Client: The target is the Phage-Barnase-EndoU-ColicinE5/D-RelE like nuclease 3 domain-containing protein from bacteria, possibly just one domain of it.

Target sequence: MFKVKDPRGITVSLSRVCWNNHIIPEHPIMKHFHKEIKQTLEDPDCIFQSKISKTSHLYFRGHTHFKYGHFYLLVVVEIKVHHGYVKTSFPVYNLSKGGELLWKKD

Starting nanobody: QVQLVESGGGLVQPGRSLRLSCAASGYSGNILAMAWYRQAPGKQRELVASIIIDGFANYADSVKGRFTISRDNGKNTVYLQMNSLKPEDTAVYYCNVPEADYWGQGTQVTVSS

Structure prediction before any mutation:
Amino acid sequence: MFKVKDPRGITVSLSRVCWNNHIIPEHPIMKHFHKEIKQTLEDPDCIFQSKISKTSHLYFRGHTHFKYGHFYLLVVVEIKVHHGYVKTSFPVYNLSKGGELLWKKD
Amino acid sequence: QVQLVESGGGLVQPGRSLRLSCAASGYSGNILAMAWYRQAPGKQRELVASIIIDGFANYADSVKGRFTISRDNGKNTVYLQMNSLKPEDTAVYYCNVPEADYWGQGTQVTVSS
Repeated sequence: MFKVKDPRGITVSLSRVCWNNHIIPEHPIMKHFHKEIKQTLEDPDCIFQSKISKTSHLYFRGHTHFKYGHFYLLVVVEIKVHHGYVKTSFPVYNLSKGGELLWKKD
Repeated sequence: QVQLVESGGGLVQPGRSLRLSCAASGYSGNILAMAWYRQAPGKQRELVASIIIDGFANYADSVKGRFTISRDNGKNTVYLQMNSLKPEDTAVYYCNVPEADYWGQGTQVTVSS
């Protein structure tokens, strides 16, 4: 569906297969937040390494929505060398504790 | 190091119920999301139900009203209560943690007279 660069220069892609077969079925609310996935990858508030998988990076960005209030959008990215592939995305109300902090916006 | 163990599958008659369990171990912290998928012979793997850490759940249209996903906050265990089982529910059921692309070994559910 798209490719973007994150703030570290990593190219991250979201495939139509991931969108149609994983994100939307698992998290239908995300049909309204396609743009916010792109924003979160390009301009995250922070990126953590997953405690569960060392090759998974957790991108978080805060958003404000008139119906849902304040939330963070989580985008889970599998990193292969210098390319990332989106695995899933969904909103959360609290920053989840990842492992090592990899990047933070200043 | 994360391990997922599915259990609770079996052979049942149409109209009966089964409860599947997926226990996750081998890590620290809370899993952000878990999902049940199924794959019947000759078909693609499809989502059955999902649940996130906030407790929000979602279901495939084919199982809405019959299946319920739930989560034990204290044990990192996810359950799938399958009521009113039909022959078309026959499949191998897999538990998945998307954050780490971990899949369980699967548990067979067979609904047959």

Consultant: All structures and binding outcomes here are computed from models of the complex, not measured.

Client: Numbering each chain sequentially, what does Tyr27→Phe in the binder's CDR1 do?

Consultant: It is predicted to be neutral, so the starting design remains the current lead. Either ring rests against target Ile52, which suggests that the tyrosine hydroxyl adds little.

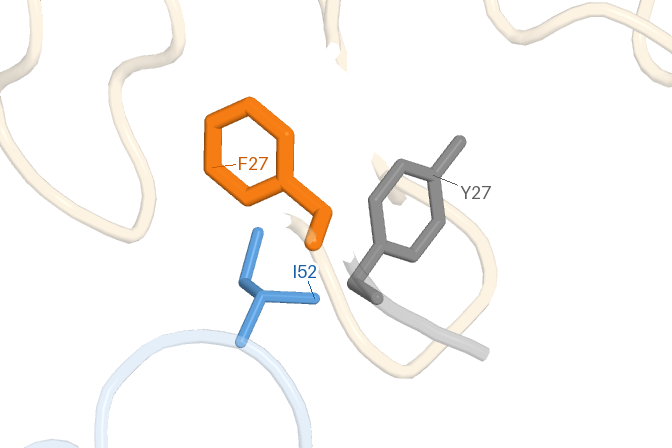
Tyr27→Phe beside target Ile52, with the old side chain gray, the new one orange and target residues blue. The close-ups each come from a single predicted structure, whose polar contacts are dashed; the text counts only contacts that most of the models share.

Client: What about Ala33→Leu, also in CDR1?

Consultant: Predicted affinity falls sharply. The alanine lies against target Phe90, and with leucine the model finds no reliable binding arrangement. There may be room for little more than a methyl group.

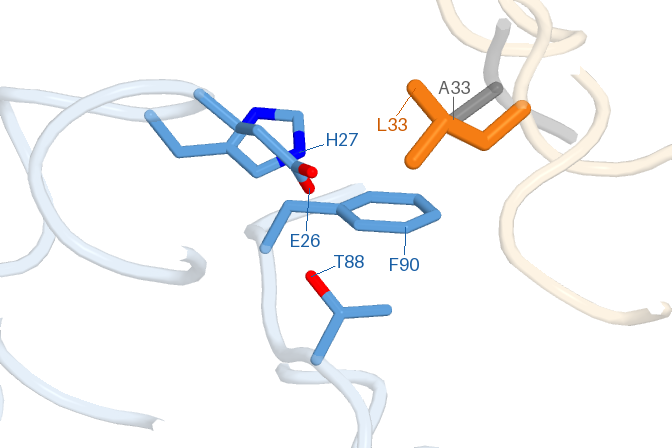
Ala33→Leu with target Glu26, His27, Thr88 and Phe90.

Client: And Asp54→Phe in CDR2?

Consultant: It is far inferior by the score. The aspartate only grazes target Pro91, Val92 and Tyr93, yet the variant has no dependable pose. Those neighbors might seem to welcome a ring, but its bulk or the loss of a polar group apparently costs more.

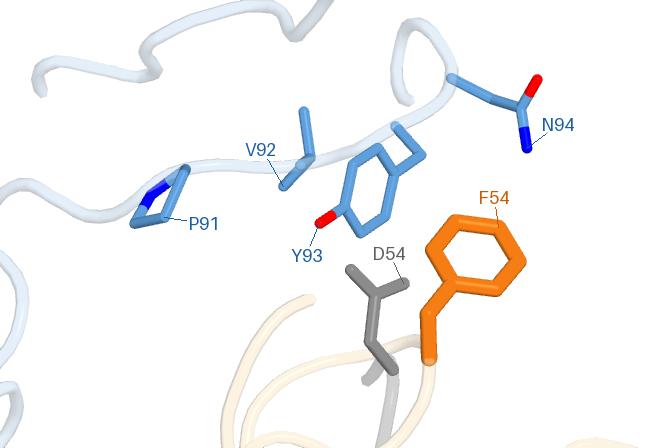
Asp54→Phe near target Pro91, Val92, Tyr93 and Asn94.

Client: How does Ser50→Tyr in the binder's CDR2 fare?

Consultant: The binder is much less likely to bind, by the model. The serine sits against target Glu26 and hydrogen-bonds to its backbone. Tyrosine leaves the docking uncertain, probably because its hydroxyl sits at the end of a much larger side chain.

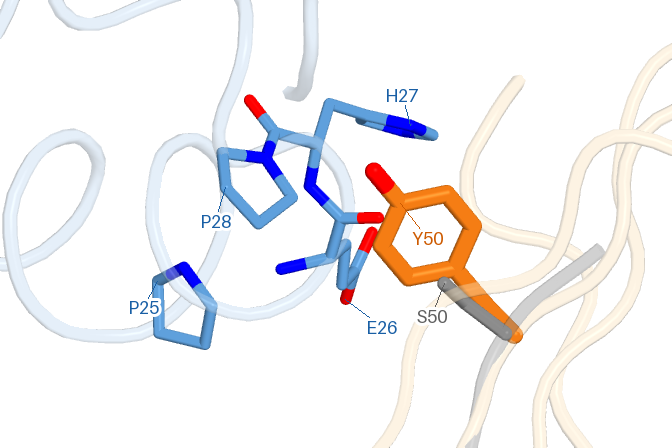
Ser50→Tyr laid onto the earlier design's pose, with target Pro25, Glu26, His27 and Pro28.

Client: And Ser50→Arg at the same binder position?

Consultant: That is predicted to be strongly deleterious. Arginine could in principle pair with target Glu26, but no convincing complex emerges. Both replacements suggest that this spot needs something small enough to bond with the backbone at close range.

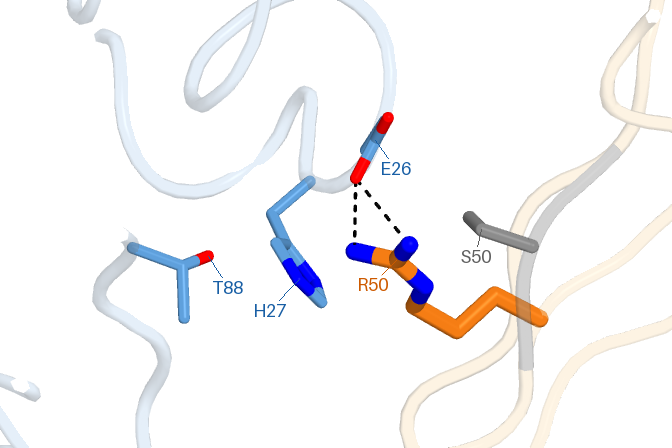
Ser50→Arg with target Glu26, His27 and Thr88.

Client: What happens with Tyr27→Gly in CDR1?

Consultant: Predicted affinity rises, and this becomes the current lead. The ring's contact with target Ile52 disappears, and glycine makes no lasting contact of its own. Elsewhere, binder Tyr37 gains a hydrogen bond to the backbone of target Asn21 and binder Trp103 meets target His22, while CDR3 loses some packing. A more flexible CDR1 may let the binder settle differently.

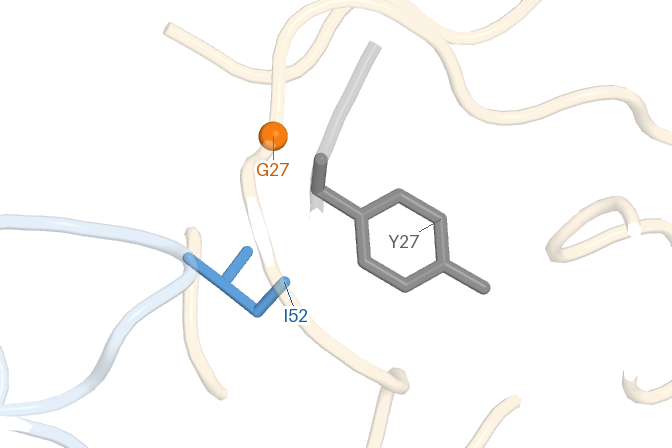
Tyr27→Gly beside target Ile52.

Client: What about Asn58→Gly in CDR2?

Consultant: This candidate is far inferior to the current lead by the score. The asparagine hydrogen-bonds to the backbone of target Pro25 and leans on target Pro28. Glycine has no side chain for either job, which may explain why the pose becomes unreliable.

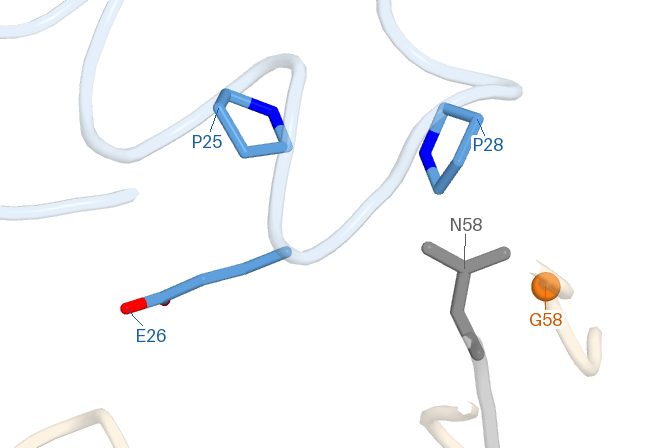
Asn58→Gly with target Pro25, Glu26 and Pro28.

Client: How does Pro98→Arg in CDR3 turn out?

Consultant: It is predicted to be beneficial and joins Gly27 in the current lead. Proline touches only target Thr88. Arginine keeps that contact, hydrogen-bonds to target His22 and forms a salt bridge with target Glu26, so its length and positive charge appear well suited here. Binder Tyr37 gives up its bonds to target Asn21 and His22, while CDR3 regains contacts around target Ile52.

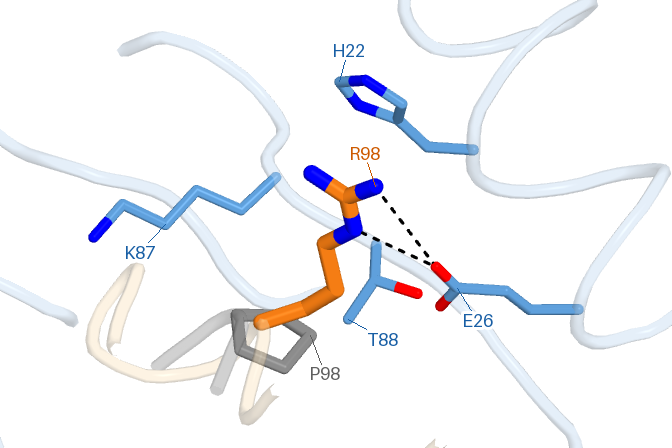
Pro98→Arg with target His22, Glu26, Lys87 and Thr88.

Client: And Gly29→Thr in CDR1?

Consultant: Predicted affinity is about the same, and the current lead stands. Threonine presses against target Lys51, which glycine only brushes, but binder Arg98 loses its packing with target Glu26. The changes may offset each other.

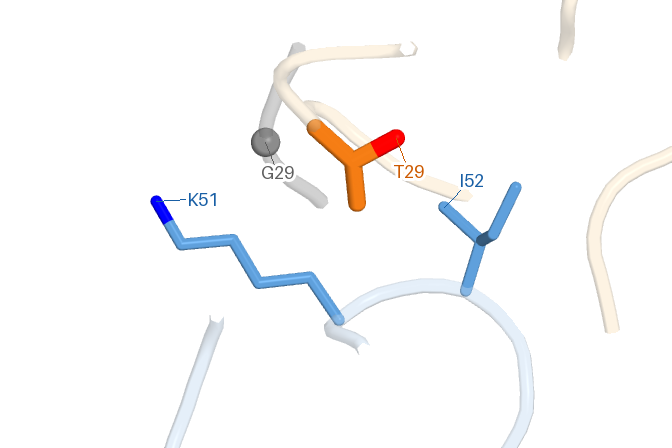
Gly29→Thr near target Lys51 and Ile52.

Client: What does Glu99→Trp in CDR3 do?

Consultant: Binding becomes much less likely, by the model. The glutamate hydrogen-bonds to target Ser50, lies against target Ile52, Leu58 and Val76, and bonds through its backbone to target Ser56. Tryptophan yields no trustworthy pose, plausibly because a broad, rigid ring cannot fit where the slender acid does.

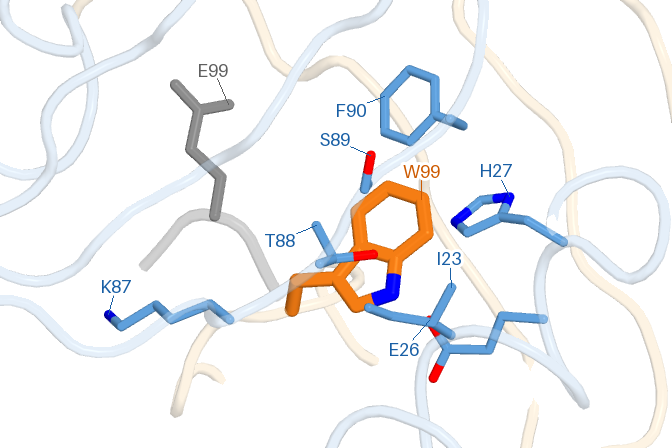
Glu99→Trp laid onto the earlier design's pose, with target residues including Glu26, His27, Lys87, Thr88 and Phe90.

Client: And Glu99→Asp?

Consultant: Predicted affinity drops steeply. Aspartate keeps the contact with target Ile52 and the backbone bond to target Ser56, but no longer reaches target Ser50, Leu58 or Val76. New hydrogen bonds from binder Tyr37 and Arg98 do not compensate. Since the charge is unchanged, the missing methylene seems decisive.

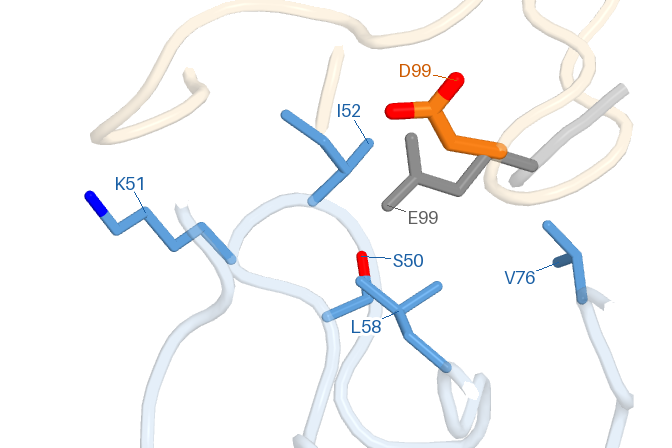
Glu99→Asp with target Ser50, Lys51, Ile52, Leu58 and Val76.

Client: How about Asp54→Met in CDR2?

Consultant: The replacement is predicted to be highly deleterious. In the current lead, the aspartate touches target Val92 and hydrogen-bonds to the backbone of target Tyr93. With methionine the model cannot place the binder with confidence. Together with phenylalanine, this suggests a preference for a short polar group over a larger hydrophobic one.

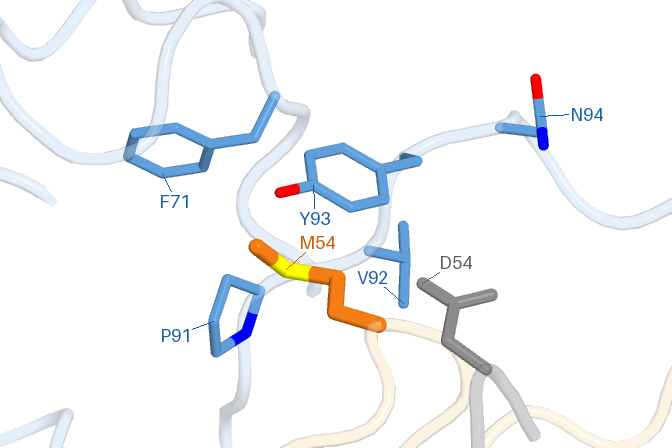
Asp54→Met with target Phe71, Pro91, Val92, Tyr93 and Asn94.

Client: What comes of Ala35→Tyr at the end of CDR1?

Consultant: It is inferior by the score. Alanine scarcely reaches target Glu26, whereas tyrosine contacts both Glu26 and target His27, hydrogen-bonding to the latter. However, binder Tyr37, Ser50 and Arg98 all lose their packing against that glutamate. The ring seems to gain its contacts by crowding out its neighbors.

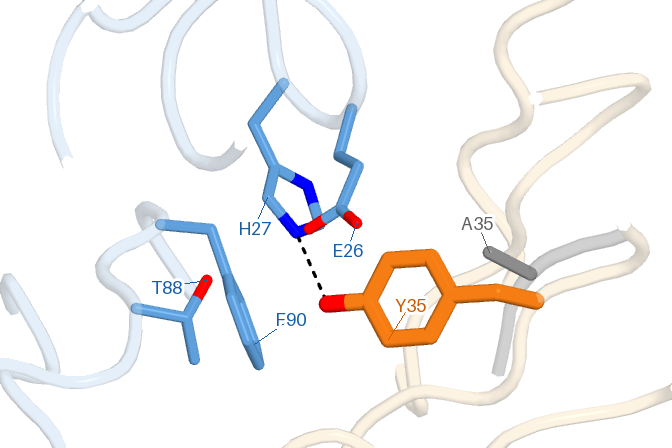
Ala35→Tyr with target Glu26, His27, Thr88 and Phe90.

Client: And Ile52→Lys in the binder's CDR2?

Consultant: Predicted affinity falls a long way. The isoleucine rests on target Phe90, and the lysine variant has no well-defined pose. Putting a charge into this hydrophobic contact is the likely problem.

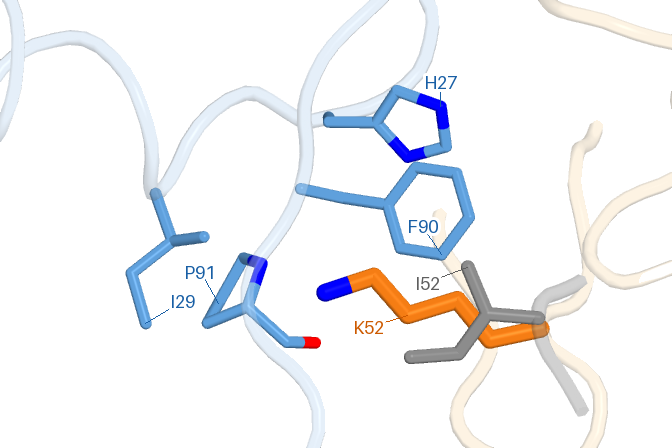
Binder Ile52→Lys laid onto the earlier design's pose, with target His27, Ile29, Phe90 and Pro91.

Client: What about Glu99→Arg in CDR3?

Consultant: By the model, this candidate is far less likely to bind, and its placement is uncertain. Arginine reverses the charge and adds length where glutamate bonds to target Ser50. With a shorter acid and a bulky ring also faring badly, the site appears to need both glutamate's size and its chemistry.

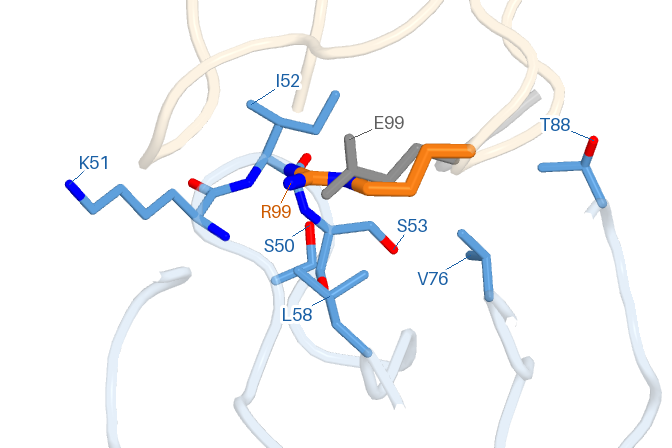
Glu99→Arg laid onto the earlier design's pose, with target residues including Ser50, Ile52, Leu58 and Val76.

Client: How does Leu32→Phe in CDR1 fare?

Consultant: It is markedly inferior by the score. Leucine nestles against target Leu58 and Leu74. With phenylalanine the binder adopts a different pose, and the ring meets target Tyr68, Pro91 and Tyr93 instead. The original hydrophobic site may be too tight for it.

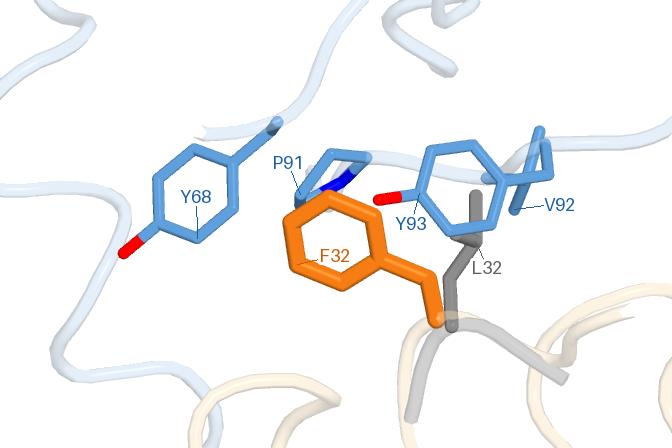
Leu32→Phe with the old binder laid onto the new pose, near target Tyr68, Pro91, Val92 and Tyr93.

Client: And Tyr102→Ser in CDR3?

Consultant: Predicted affinity rises, making this the current lead. Tyrosine hydrogen-bonds to the backbone of target Ile52, while serine has no persistent contact. Binder Ser28 gains a bond to the backbone of target Lys51, and binder Leu32 now meets target Phe90. Against that, binder Arg98 and Glu99 lose some packing, and binder Asp101 nears the like-charged target Glu78. These mixed changes do not clearly explain the gain.

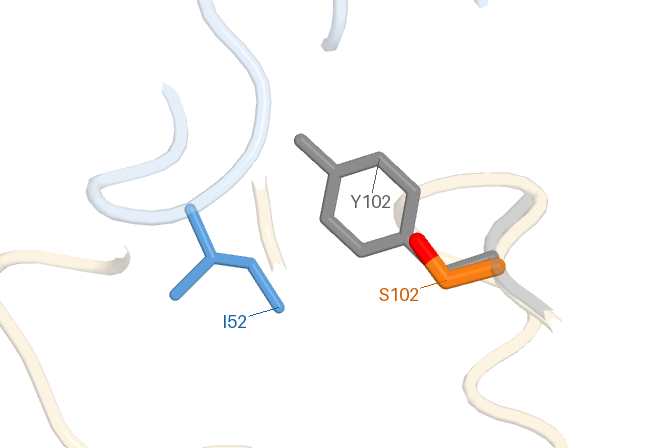
Tyr102→Ser beside target Ile52.

Client: Which design is best overall?

Consultant: The one carrying Tyr27→Gly/Pro98→Arg/Tyr102→Ser. It is far superior to the start by the score, and its interface is predicted with confidence.

Final sequence: QVQLVESGGGLVQPGRSLRLSCAASGGSGNILAMAWYRQAPGKQRELVASIIIDGFANYADSVKGRFTISRDNGKNTVYLQMNSLKPEDTAVYYCNVREADSWGQGTQVTVSS

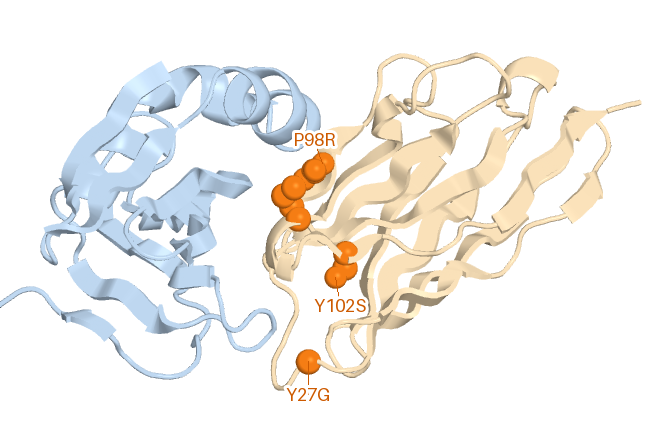
The whole final complex, with the target pale blue, the binder pale orange and side chains that differ from the start as orange spheres.

Client: So what does this target want from a binder?

Consultant: The predictions favor a close fit in three areas. Around target His22 through Pro28, they favor a long, positive Arg98 reaching His22 and Glu26, with the binder's small Ser50 and polar Asn58 bonding to the backbone. Framework Tyr37 and Leu47 also lie against this patch, though no replacement tests them.

At target Phe90, the predictions favor modest hydrophobic side chains, namely binder Leu32, Ala33 and Ile52, with the short, polar Asp54 bonding to the backbone of target Tyr93 nearby.

Around target Ser50 and Ile52, they favor a full-length glutamate at binder position 99, and glycine and serine over tyrosines at binder positions 27 and 102. The neighboring binder Asp101, also untested, pairs with target Lys87.

The modeled liabilities are extra bulk at binder positions 32, 33, 35 and 50, larger hydrophobic groups at 54, a positive charge at 52, removal of the side chain at 58, and shortening, enlarging or reversing the charge of Glu99.